# An antibody Fv against a tail fiber assembly protein

A tryptophan near the C-terminus is the landmark of this site on a tail fiber assembly protein from an unclassified Arsenophonus. It lies in an extended loop with exposed backbone, beside a long helix. Every structure and binding outcome here is computed, and none has been measured.

Target: MLDHRGKTVYDTNNRASCTVDYLGEIKTGFTLLAPSTQFDKRDGKKWVTDNQAVKADQINNANQTKLQLIDEAQSKITLLDRKVRLGMATNSEKTALRAWEMYSVKLNNIDTTTALDIEWPKKPH

Starting Fv: VH: EVQLVESGAEVKKPGSSVKVSCKASGGNFDVYAYSWVRQAPGQGLEWMGGILVMNGTTNYAQKFQGRVTITADRSTSTVYMELSGLRSEDTAVYYCARGSIYKPFSDLYLWGRGTLVTVSS VL: QSVLTQPPSASGTPGQRVTISCSGSSSNIESNFVYWYQQLPGTAPKLLIYRNSFRPSGVPDRFSGSKSGTSASLAISGLRSEDEADYYCATWDSSLKGLVFGGGTKLTVL

Structure prediction before any mutation:
């Protein structure tokens, strides 16, 4: 008699986990074998990673980072631009405004479909 | 071209501390993570920990918790690793490595040449 | 003792296919992406395979990675003398909350 009680099993359709509370063989539709990623799909008796889905997740992650950096740059630009328009900016703040604007333009031009090693432009200080 | 350059080799006495630097050139230093990996002579690779520069989050391997401190200086694009309470088994080549944004402590796609730290009496 | 187990050595002749295994557990290989690093003598490690089976730019397609369950495998086809190196598998370990490496495999090309 097999005893898998207390072990974690995974639903082969949706990868959801649960704990075995019964004796005998693992119920149909479940496996003791954990998927390696949230992108794994069942191929008969094993998990197979959907490499296109992994790449799409990487691209989405890179796009989120790009948006975060653009949003930060816009916040710096908005404040500095206001100071310049009101005649309250120092010369260093005028220089900083131009640096942040240039940085924002470079960010917008980043190709986030590049795989492992995207070269992000250097942030102004 | 992006490079990682560690500080020069050091000889240390047992019980002391060492602080190794790793200067990153090129790109936006803030968006990357950096790890320290060491290799004792004739031995395998051992991850010590890393830092996500953007928010300063550090992860340390359990073996080094309490002895290792990893920091980053954004103004100089430099990552530091300080290891205290040195023992002879800490003699190793210490590498810094850059991780991708996606899997910052696993995608170690860029490595420095390493620096030797020798601990001897 | 390494968290991930690799054979300490492997060998093959030029043109042959060689496979290097990496055994782990449910807290590491089974649930996380597997990586392979090549270390030529006297040099720093180089990322060879990432996220189970992807190759960085510049790595020839005769290098391939795969995983199943708690095990991963690096295959090198069309073996060449320049492939003589140490090979390390690596993965995140969710229990240890850190990156772990295998003990390394010294590949000799006969």
């Amino acid at each position: 008699m097999l005893d898998h009680r207390g072990k974690t099993v995974y639903d082969t359709n949706n990868r959801a986990s649960c704990t075995v509370d019964y004796l005998g063989e693992i119920k149909t539709g479940f496996t003791l074998l954990a998927p390696s990623t949230q992108f794994d799909k069942r191929d008969g008796k094993k998990w197979v990673t959907d490499n296109q889905a992994v790449k799409a997740d990487q691209i989405n992650n890179a796009n989120q980072t790009k948006l975060q950096l653009i949003d930060e740059a816009q916040s710096k630009i908005t404040l500095l631009d206001r100071k310049v328009r009101l005649g309250m900016a120092t010369n260093s703040e005028k220089t900083a405004l131009r640096a942040w604007e240039m940085y924002s333009v470079k960010l917008n031009n980043i190709d986030t479909t590049t795989a492992l090693d995207i070269e992000w432009p250097k942030k102004p200080h | 071209e992006v490079q990682l350059v560690e500080s020069g080799a050091e000889v240390k006495k047992p019980g002391s501390s060492v602080k190794v630097s790793c200067k990153a050139s090129g790109g936006n230093f803030d968006v990357y993570a950096y790890s320290w990996v060491r290799q004792a002579p004739g031995q395998g690779l051992e991850w010590m920990g890393g830092i996500l520069v953007m928010n300063g989050t550090t992860n340390y391997a359990q073996k080094f918790q309490g002895r290792v401190t990893i920091t980053a200086d954004r103004s100089t694009s430099t990552v530091y690793m300080e290891l205290s309470g040195l023992r002879s088994e800490d003699t190793a080549v210490y590498y810094c490595a850059r991780g991708s944004i996606y899997k910052p402590f696993s995608d170690l796609y860029l490595w420095g040449r390493g620096t030797l730290v020798t601990v001897s009496s | 003792q390494s968290v991930l187990t690799q054979p300490p050595s492997a060998s093959g002749t030029p043109g042959q296919r060689v496979t290097i295994s990496c055994s782990g557990s449910s807290s590491n290989i089974e649930s996380n992406f597997v990586y392979w690093y090549q270390q030529l003598p006297g040099t720093a490690p180089k990322l060879l395979i990432y996220r189970n089976s992807f190759r960085p730019s510049g790595v020839p397609d005769r290098f391939s990675g795969s995983k199943s369950g708690t095990s991963a495998s690096l295959a090198i086809s069309g073996l060449r003398s320049e492939d003589e190196a140490d090979y390390y598998c690596a993965t995140w370990d969710s229990s240890l909350k850190g990156l772990v490496f295998g003990g390394g495999t010294k590949l000799t090309v006969l």

Numbering runs sequentially along each chain, without an antibody scheme. Heavy-chain N28, V31 and Y32 gather around target W120, both chains meet at target L116, and the light chain reaches the helix at target N51 and V54. This Fv is our first working design.

## The tryptophan and the neighbouring helix

The first variant combines heavy-chain G26A, D30E and Y102R with light-chain N52G, and is predicted to bind far worse. Heavy-chain D30 normally forms a salt bridge with target K123, while heavy-chain Y102 lies along the helix and hydrogen-bonds to target D57. The other two positions only graze the target. Arginine may be a poor substitute for the flat ring, but the variant cannot be placed reliably, so its contacts are unknown.

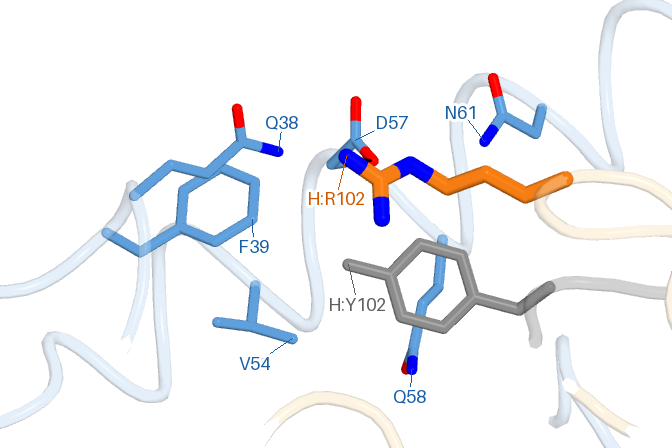
Heavy-chain Y102R near target D57, Q58 and N61, with the old side chain gray, the new one orange and target residues blue. These views use one predicted model apiece and draw its polar contacts as dashes; the text goes by what most predictions agree on, which may be fewer bonds.

Heavy-chain Y32F with light-chain N52A is also predicted to impair binding severely. In CDR-H1, Y32 rests against target W120 and hydrogen-bonds to the backbone of I118 and W120. Phenylalanine keeps the ring but lacks the hydroxyl. That is a plausible cause, although no dependable complex emerges and the light-chain mutation may contribute.

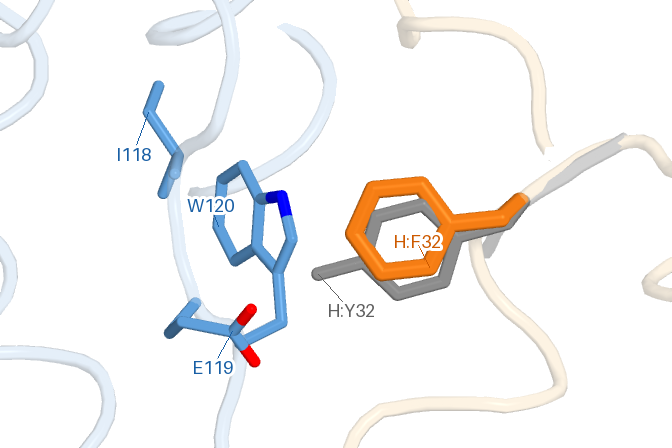
Heavy-chain Y32F, overlaid on the earlier pose, beside target I118, E119 and W120.

Next come heavy-chain N28V and Y102V with light-chain E30D and S31A, and predicted binding is much worse. Heavy-chain N28 pairs its backbone with that of target W120 and hydrogen-bonds to target Y103. Valine offers neither its amide nor the reach of heavy-chain Y102. The light-chain positions border target A34 and S36, and without a trustworthy pose the effects cannot be separated.

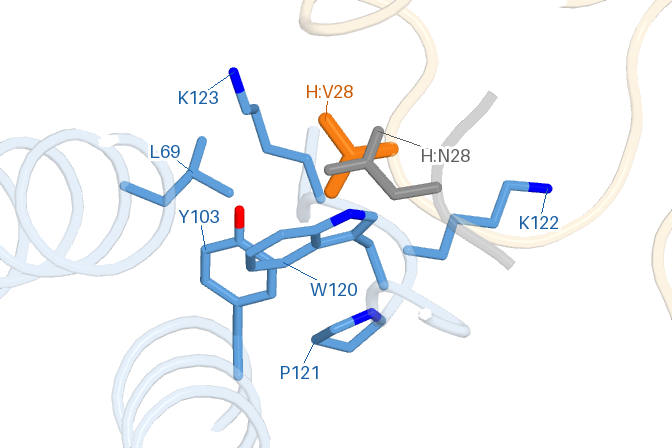
Heavy-chain N28V among target Y103, W120, P121 and K123.

## The light-chain edge

With light-chain E30L and F54P, the Fv is predicted to bind better. In CDR-L1, position 30 trades its contact with target A34 for a backbone hydrogen bond to S36. In CDR-L2, proline still touches target N51 but gives up V54. Elsewhere, light-chain Y50 gains contact with target A115, light-chain R51 bonds to that residue's backbone, and light-chain N52 bonds to target T49. The gain may therefore reflect a resettling of the light chain. Both mutations enter the working design.

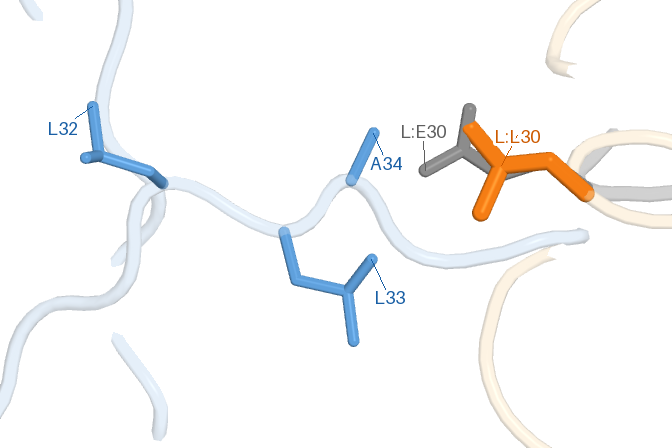
Light-chain E30L beside target L32, L33 and A34.

Adding heavy-chain Y109W and light-chain F33Y, Y50N and R51K is predicted to impair binding greatly. The two replaced tyrosines flank target L116, with heavy-chain Y109 also bonding to target D117. Light-chain F33 covers target V54, and light-chain R51 holds the target A115 backbone. Enlarging one ring beside the leucine while removing the other could spoil the fit, though the new arrangement is unresolved.

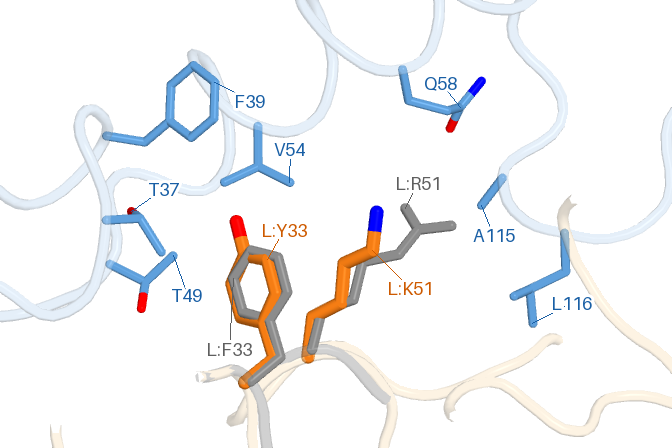
Light-chain F33Y and R51K, overlaid on the earlier pose, with target V54, Q58, A115 and L116.

A variant carrying heavy-chain D107E and light-chain L30E, S31R and P54F is predicted to bind far worse. Two mutations simply restore starting residues. The others lengthen heavy-chain D107, which sits against target L116, and put a large cation where light-chain S31 skims target S36. Crowding at either spot is conceivable, but there is no reliable model to inspect.

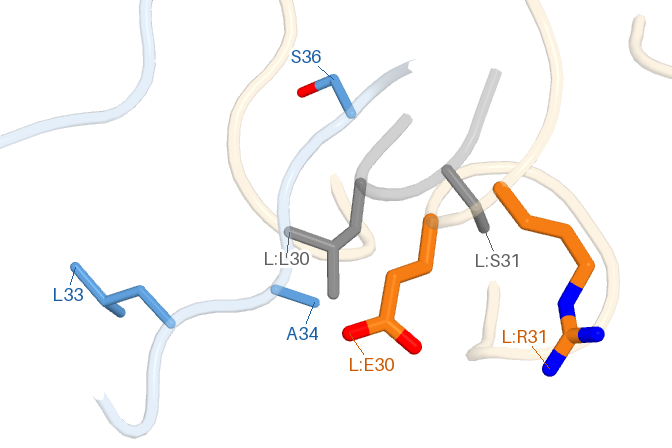
Light-chain L30E and S31R near target L33, A34 and S36.

## Along the C-terminal loop

Heavy-chain G27R, Y32W and S100P, together with light-chain R51Y, make predicted binding much worse. The first two add bulk beside target W120, proline constrains CDR-H3 near target L116, and tyrosine replaces the arginine bonded to target A115. Any of these could explain why the Fv finds no convincing placement.

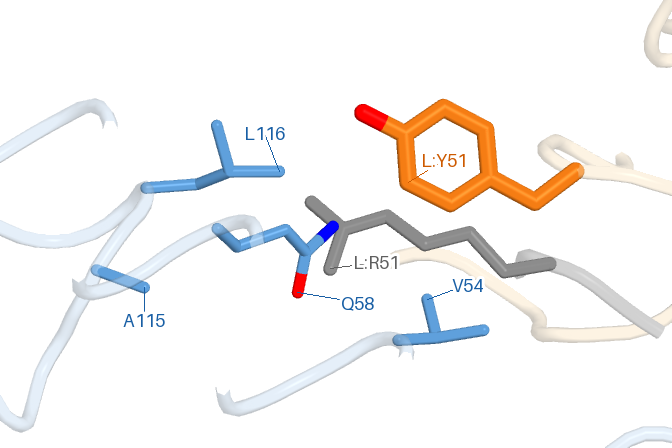
Light-chain R51Y with target V54, Q58, A115 and L116.

Pairing heavy-chain N28R and Y109I is likewise predicted to impair binding sharply. The compact amide that bonds to target Y103 becomes a long cation near target K123, and the ring over target L116 and D117 disappears. The new contacts are uncertain, but neither valine nor arginine would readily copy asparagine's short polar link.

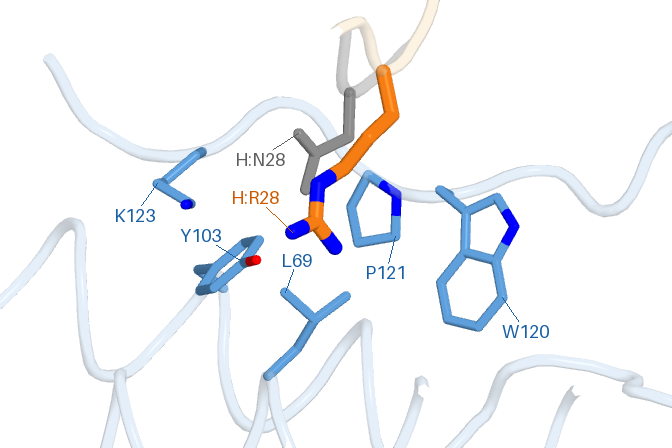
Heavy-chain N28R, overlaid on the earlier pose, near target Y103, W120 and K123.

Heavy-chain S100N and L108I, together with light-chain L30E and P54F, are predicted to improve binding. Where serine only brushed target L116, heavy-chain N100 hydrogen-bonds to its backbone, presumably through its longer reach. Heavy-chain Y102 leaves target D57 to touch A62 and bond to the A115 backbone, while heavy-chain I101 loosens against target T65. Heavy-chain position 108 has no lasting target contact before or after. Light-chain F54 spreads over target N51, V54 and K55, and light-chain E30 gives up the bond to target S36.

This becomes the working design. Its light chain is back to the starting sequence, so the advance over the start belongs to the two heavy-chain mutations jointly.

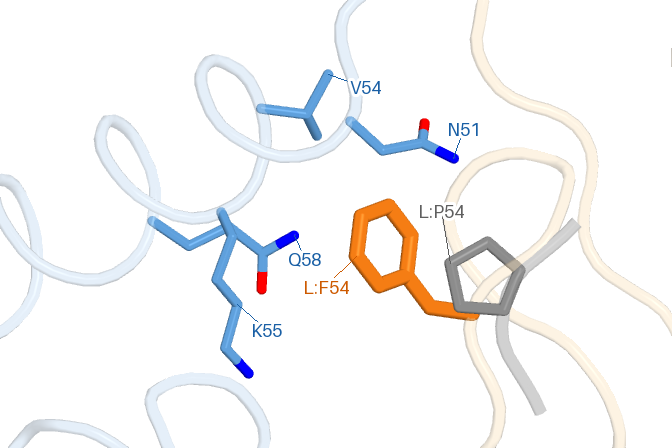
Light-chain P54F against target N51, V54 and K55.

## Around target L116 and Q58

The variant with heavy-chain Y109V and light-chain Y50W is predicted to bind far worse. Both tyrosines press against target L116, the first from CDR-H3 and the second from the framework. No secure pose results, which suggests that a bigger ring on one side does not make up for a smaller residue on the other.

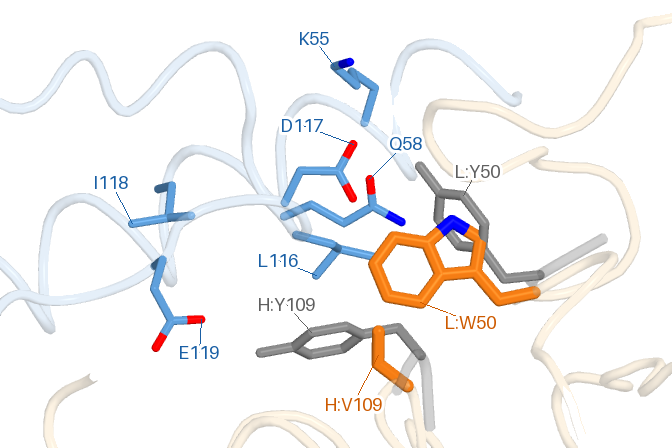
Light-chain Y50W and heavy-chain Y109V around target L116 and D117.

Heavy-chain N100M plus light-chain R51K brings a large drop in predicted binding. Methionine lacks the amide suited to the target L116 backbone. Lysine keeps the charge but loses the broad guanidinium of the arginine lying against target Q58. Either loss could matter, and the complex is too uncertain to say which.

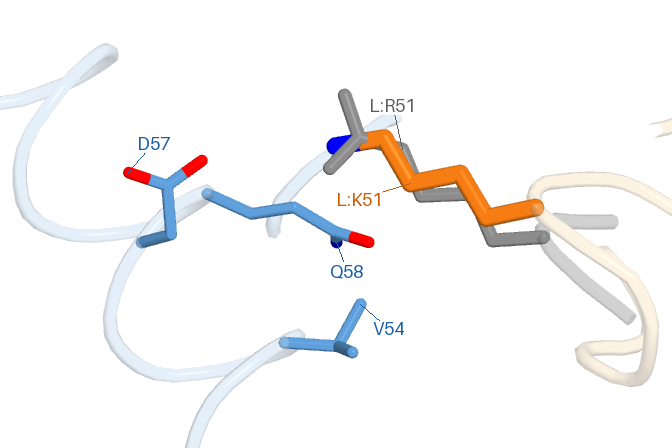
Light-chain R51K near target V54, D57 and Q58.

With heavy-chain V31I and Y109F, the Fv is predicted to bind worse, though less drastically. Isoleucine keeps target L69 and W120 but loses T65, and phenylalanine keeps target D117 but loses L116. Heavy-chain N100 and Y102 also lose their bonds to the target backbone, with Y102 bonding to target T65 instead. Even conservative mutations seem able to shift CDR-H3 against the loop.

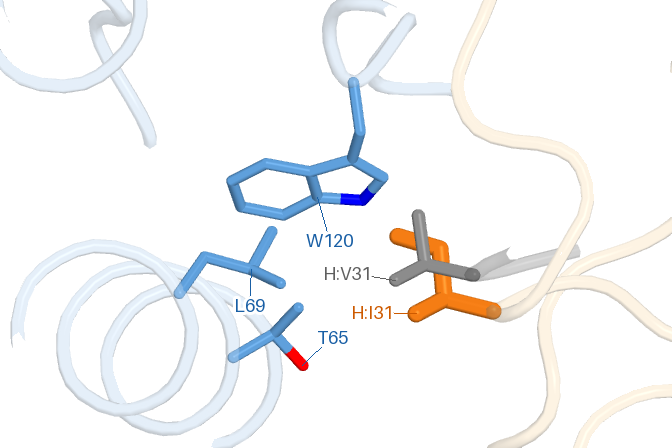
Heavy-chain V31I among target T65, L69 and W120.

## Aromatic contacts and the heavy-chain rim

Combining heavy-chain Y32S and Y109G with light-chain F33V and F54D is predicted to impair binding heavily. These mutations strip rings from target W120, L116 and V54 at once, and put a carboxylate near that valine. The lost nonpolar surface probably explains the lack of a well-defined complex.

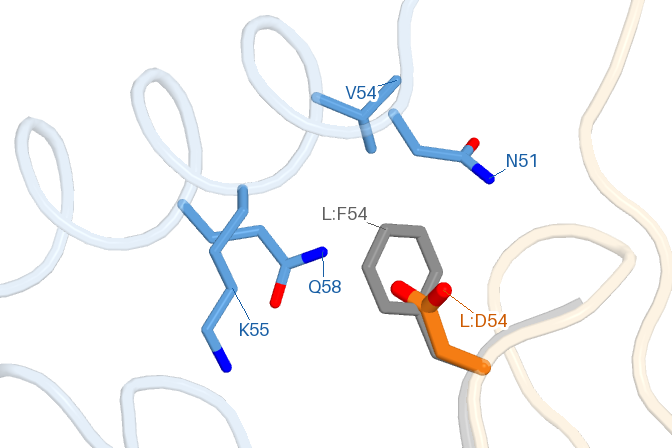
Light-chain F54D, overlaid on the earlier pose, beside target N51, V54 and K55.

Heavy-chain I101D and Y102F give a variant predicted to bind much worse. Aspartate introduces charge where isoleucine just reaches target T65, and phenylalanine removes the hydroxyl available to the target A115 backbone. Burying a charge or losing that bond could each be costly, but no credible pose distinguishes them.

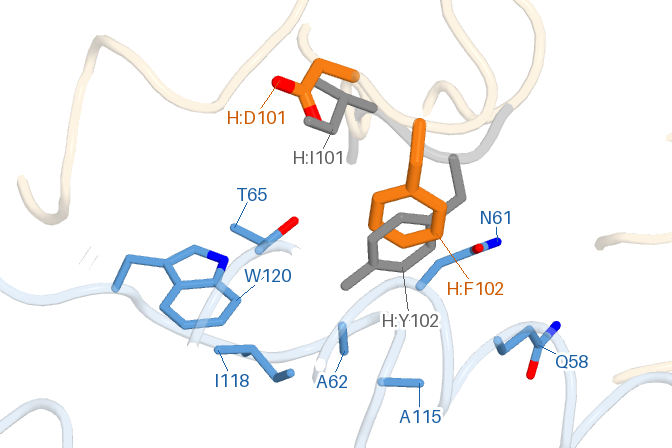
Heavy-chain Y102F and I101D near target N61, A62, T65 and A115.

When heavy-chain N100S and Y102F accompany light-chain S31K and K97N, predicted binding is again far worse. Here the contacts are readable: heavy-chain F102 still lies against target N61 and A62, but the bonds to the target A115 and L116 backbone are gone. Light-chain P56 also leaves target L116, while light-chain R51 gains a bond to target Q58. The mutated light-chain positions make little or no contact, so the lost backbone bonds are the likeliest cause.

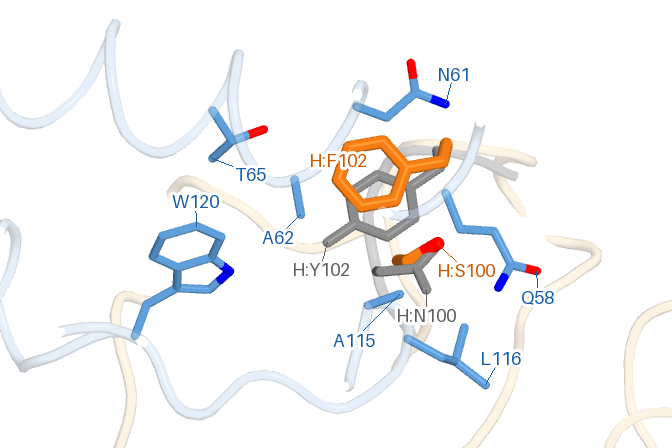
Heavy-chain Y102F and N100S with target N61, A62, A115 and L116.

Heavy-chain M54T and R98L are predicted to impair binding strongly. In CDR-H2, M54 only grazes target Q68, whereas R98 in CDR-H3 forms a salt bridge with target E119. Leucine cannot supply that charge, which makes it the main suspect, although the variant's placement is unreliable.

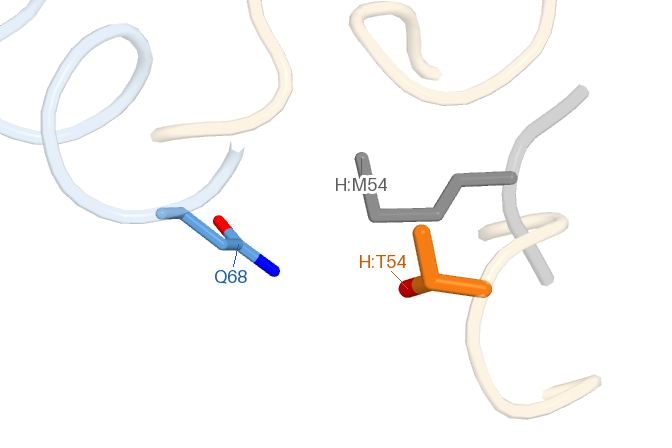
Heavy-chain M54T beside target Q68.

## The whole interface

The best design is the starting Fv with heavy-chain S100N and L108I. It is predicted to bind far better than the start, with moderate confidence in the modelled interface.

Final Fv: VH: EVQLVESGAEVKKPGSSVKVSCKASGGNFDVYAYSWVRQAPGQGLEWMGGILVMNGTTNYAQKFQGRVTITADRSTSTVYMELSGLRSEDTAVYYCARGNIYKPFSDIYLWGRGTLVTVSS VL: QSVLTQPPSASGTPGQRVTISCSGSSSNIESNFVYWYQQLPGTAPKLLIYRNSFRPSGVPDRFSGSKSGTSASLAISGLRSEDEADYYCATWDSSLKGLVFGGGTKLTVL

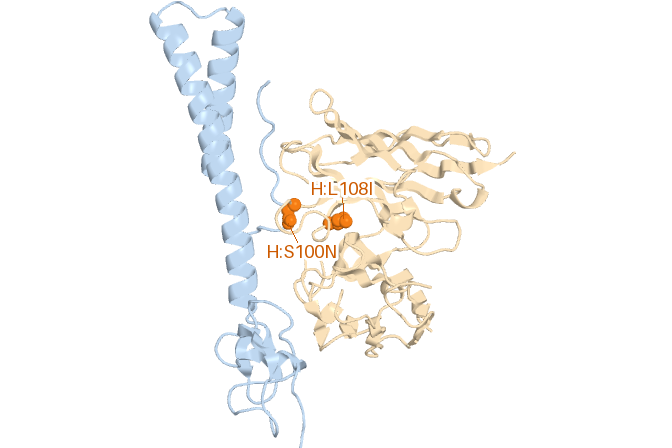
The final complex, with the target pale blue, the binder pale orange and side chains differing from the start as orange spheres.

The predictions favor a binder that hydrogen-bonds to the backbone of the target's C-terminal loop while covering W120 and L116. On the heavy chain, that means asparagines at 28 and 100, tyrosines at 32, 102 and 109, and a compact valine at 31, with I108 retained alongside N100. Heavy-chain D30 and R98 supply opposite charges for target K123 and E119. On the light chain, Y50 and P56 flank target L116, F33 and F54 cover target V54, and R51 meets target Q58.

Light-chain positions 30 and 54 show some latitude. Elsewhere the predictions argue against removing tyrosine hydroxyls, resizing the rings around target L116, crowding target W120 or giving up the salt bridge to target E119. Because every variant carries several mutations, these single-position preferences remain inferences.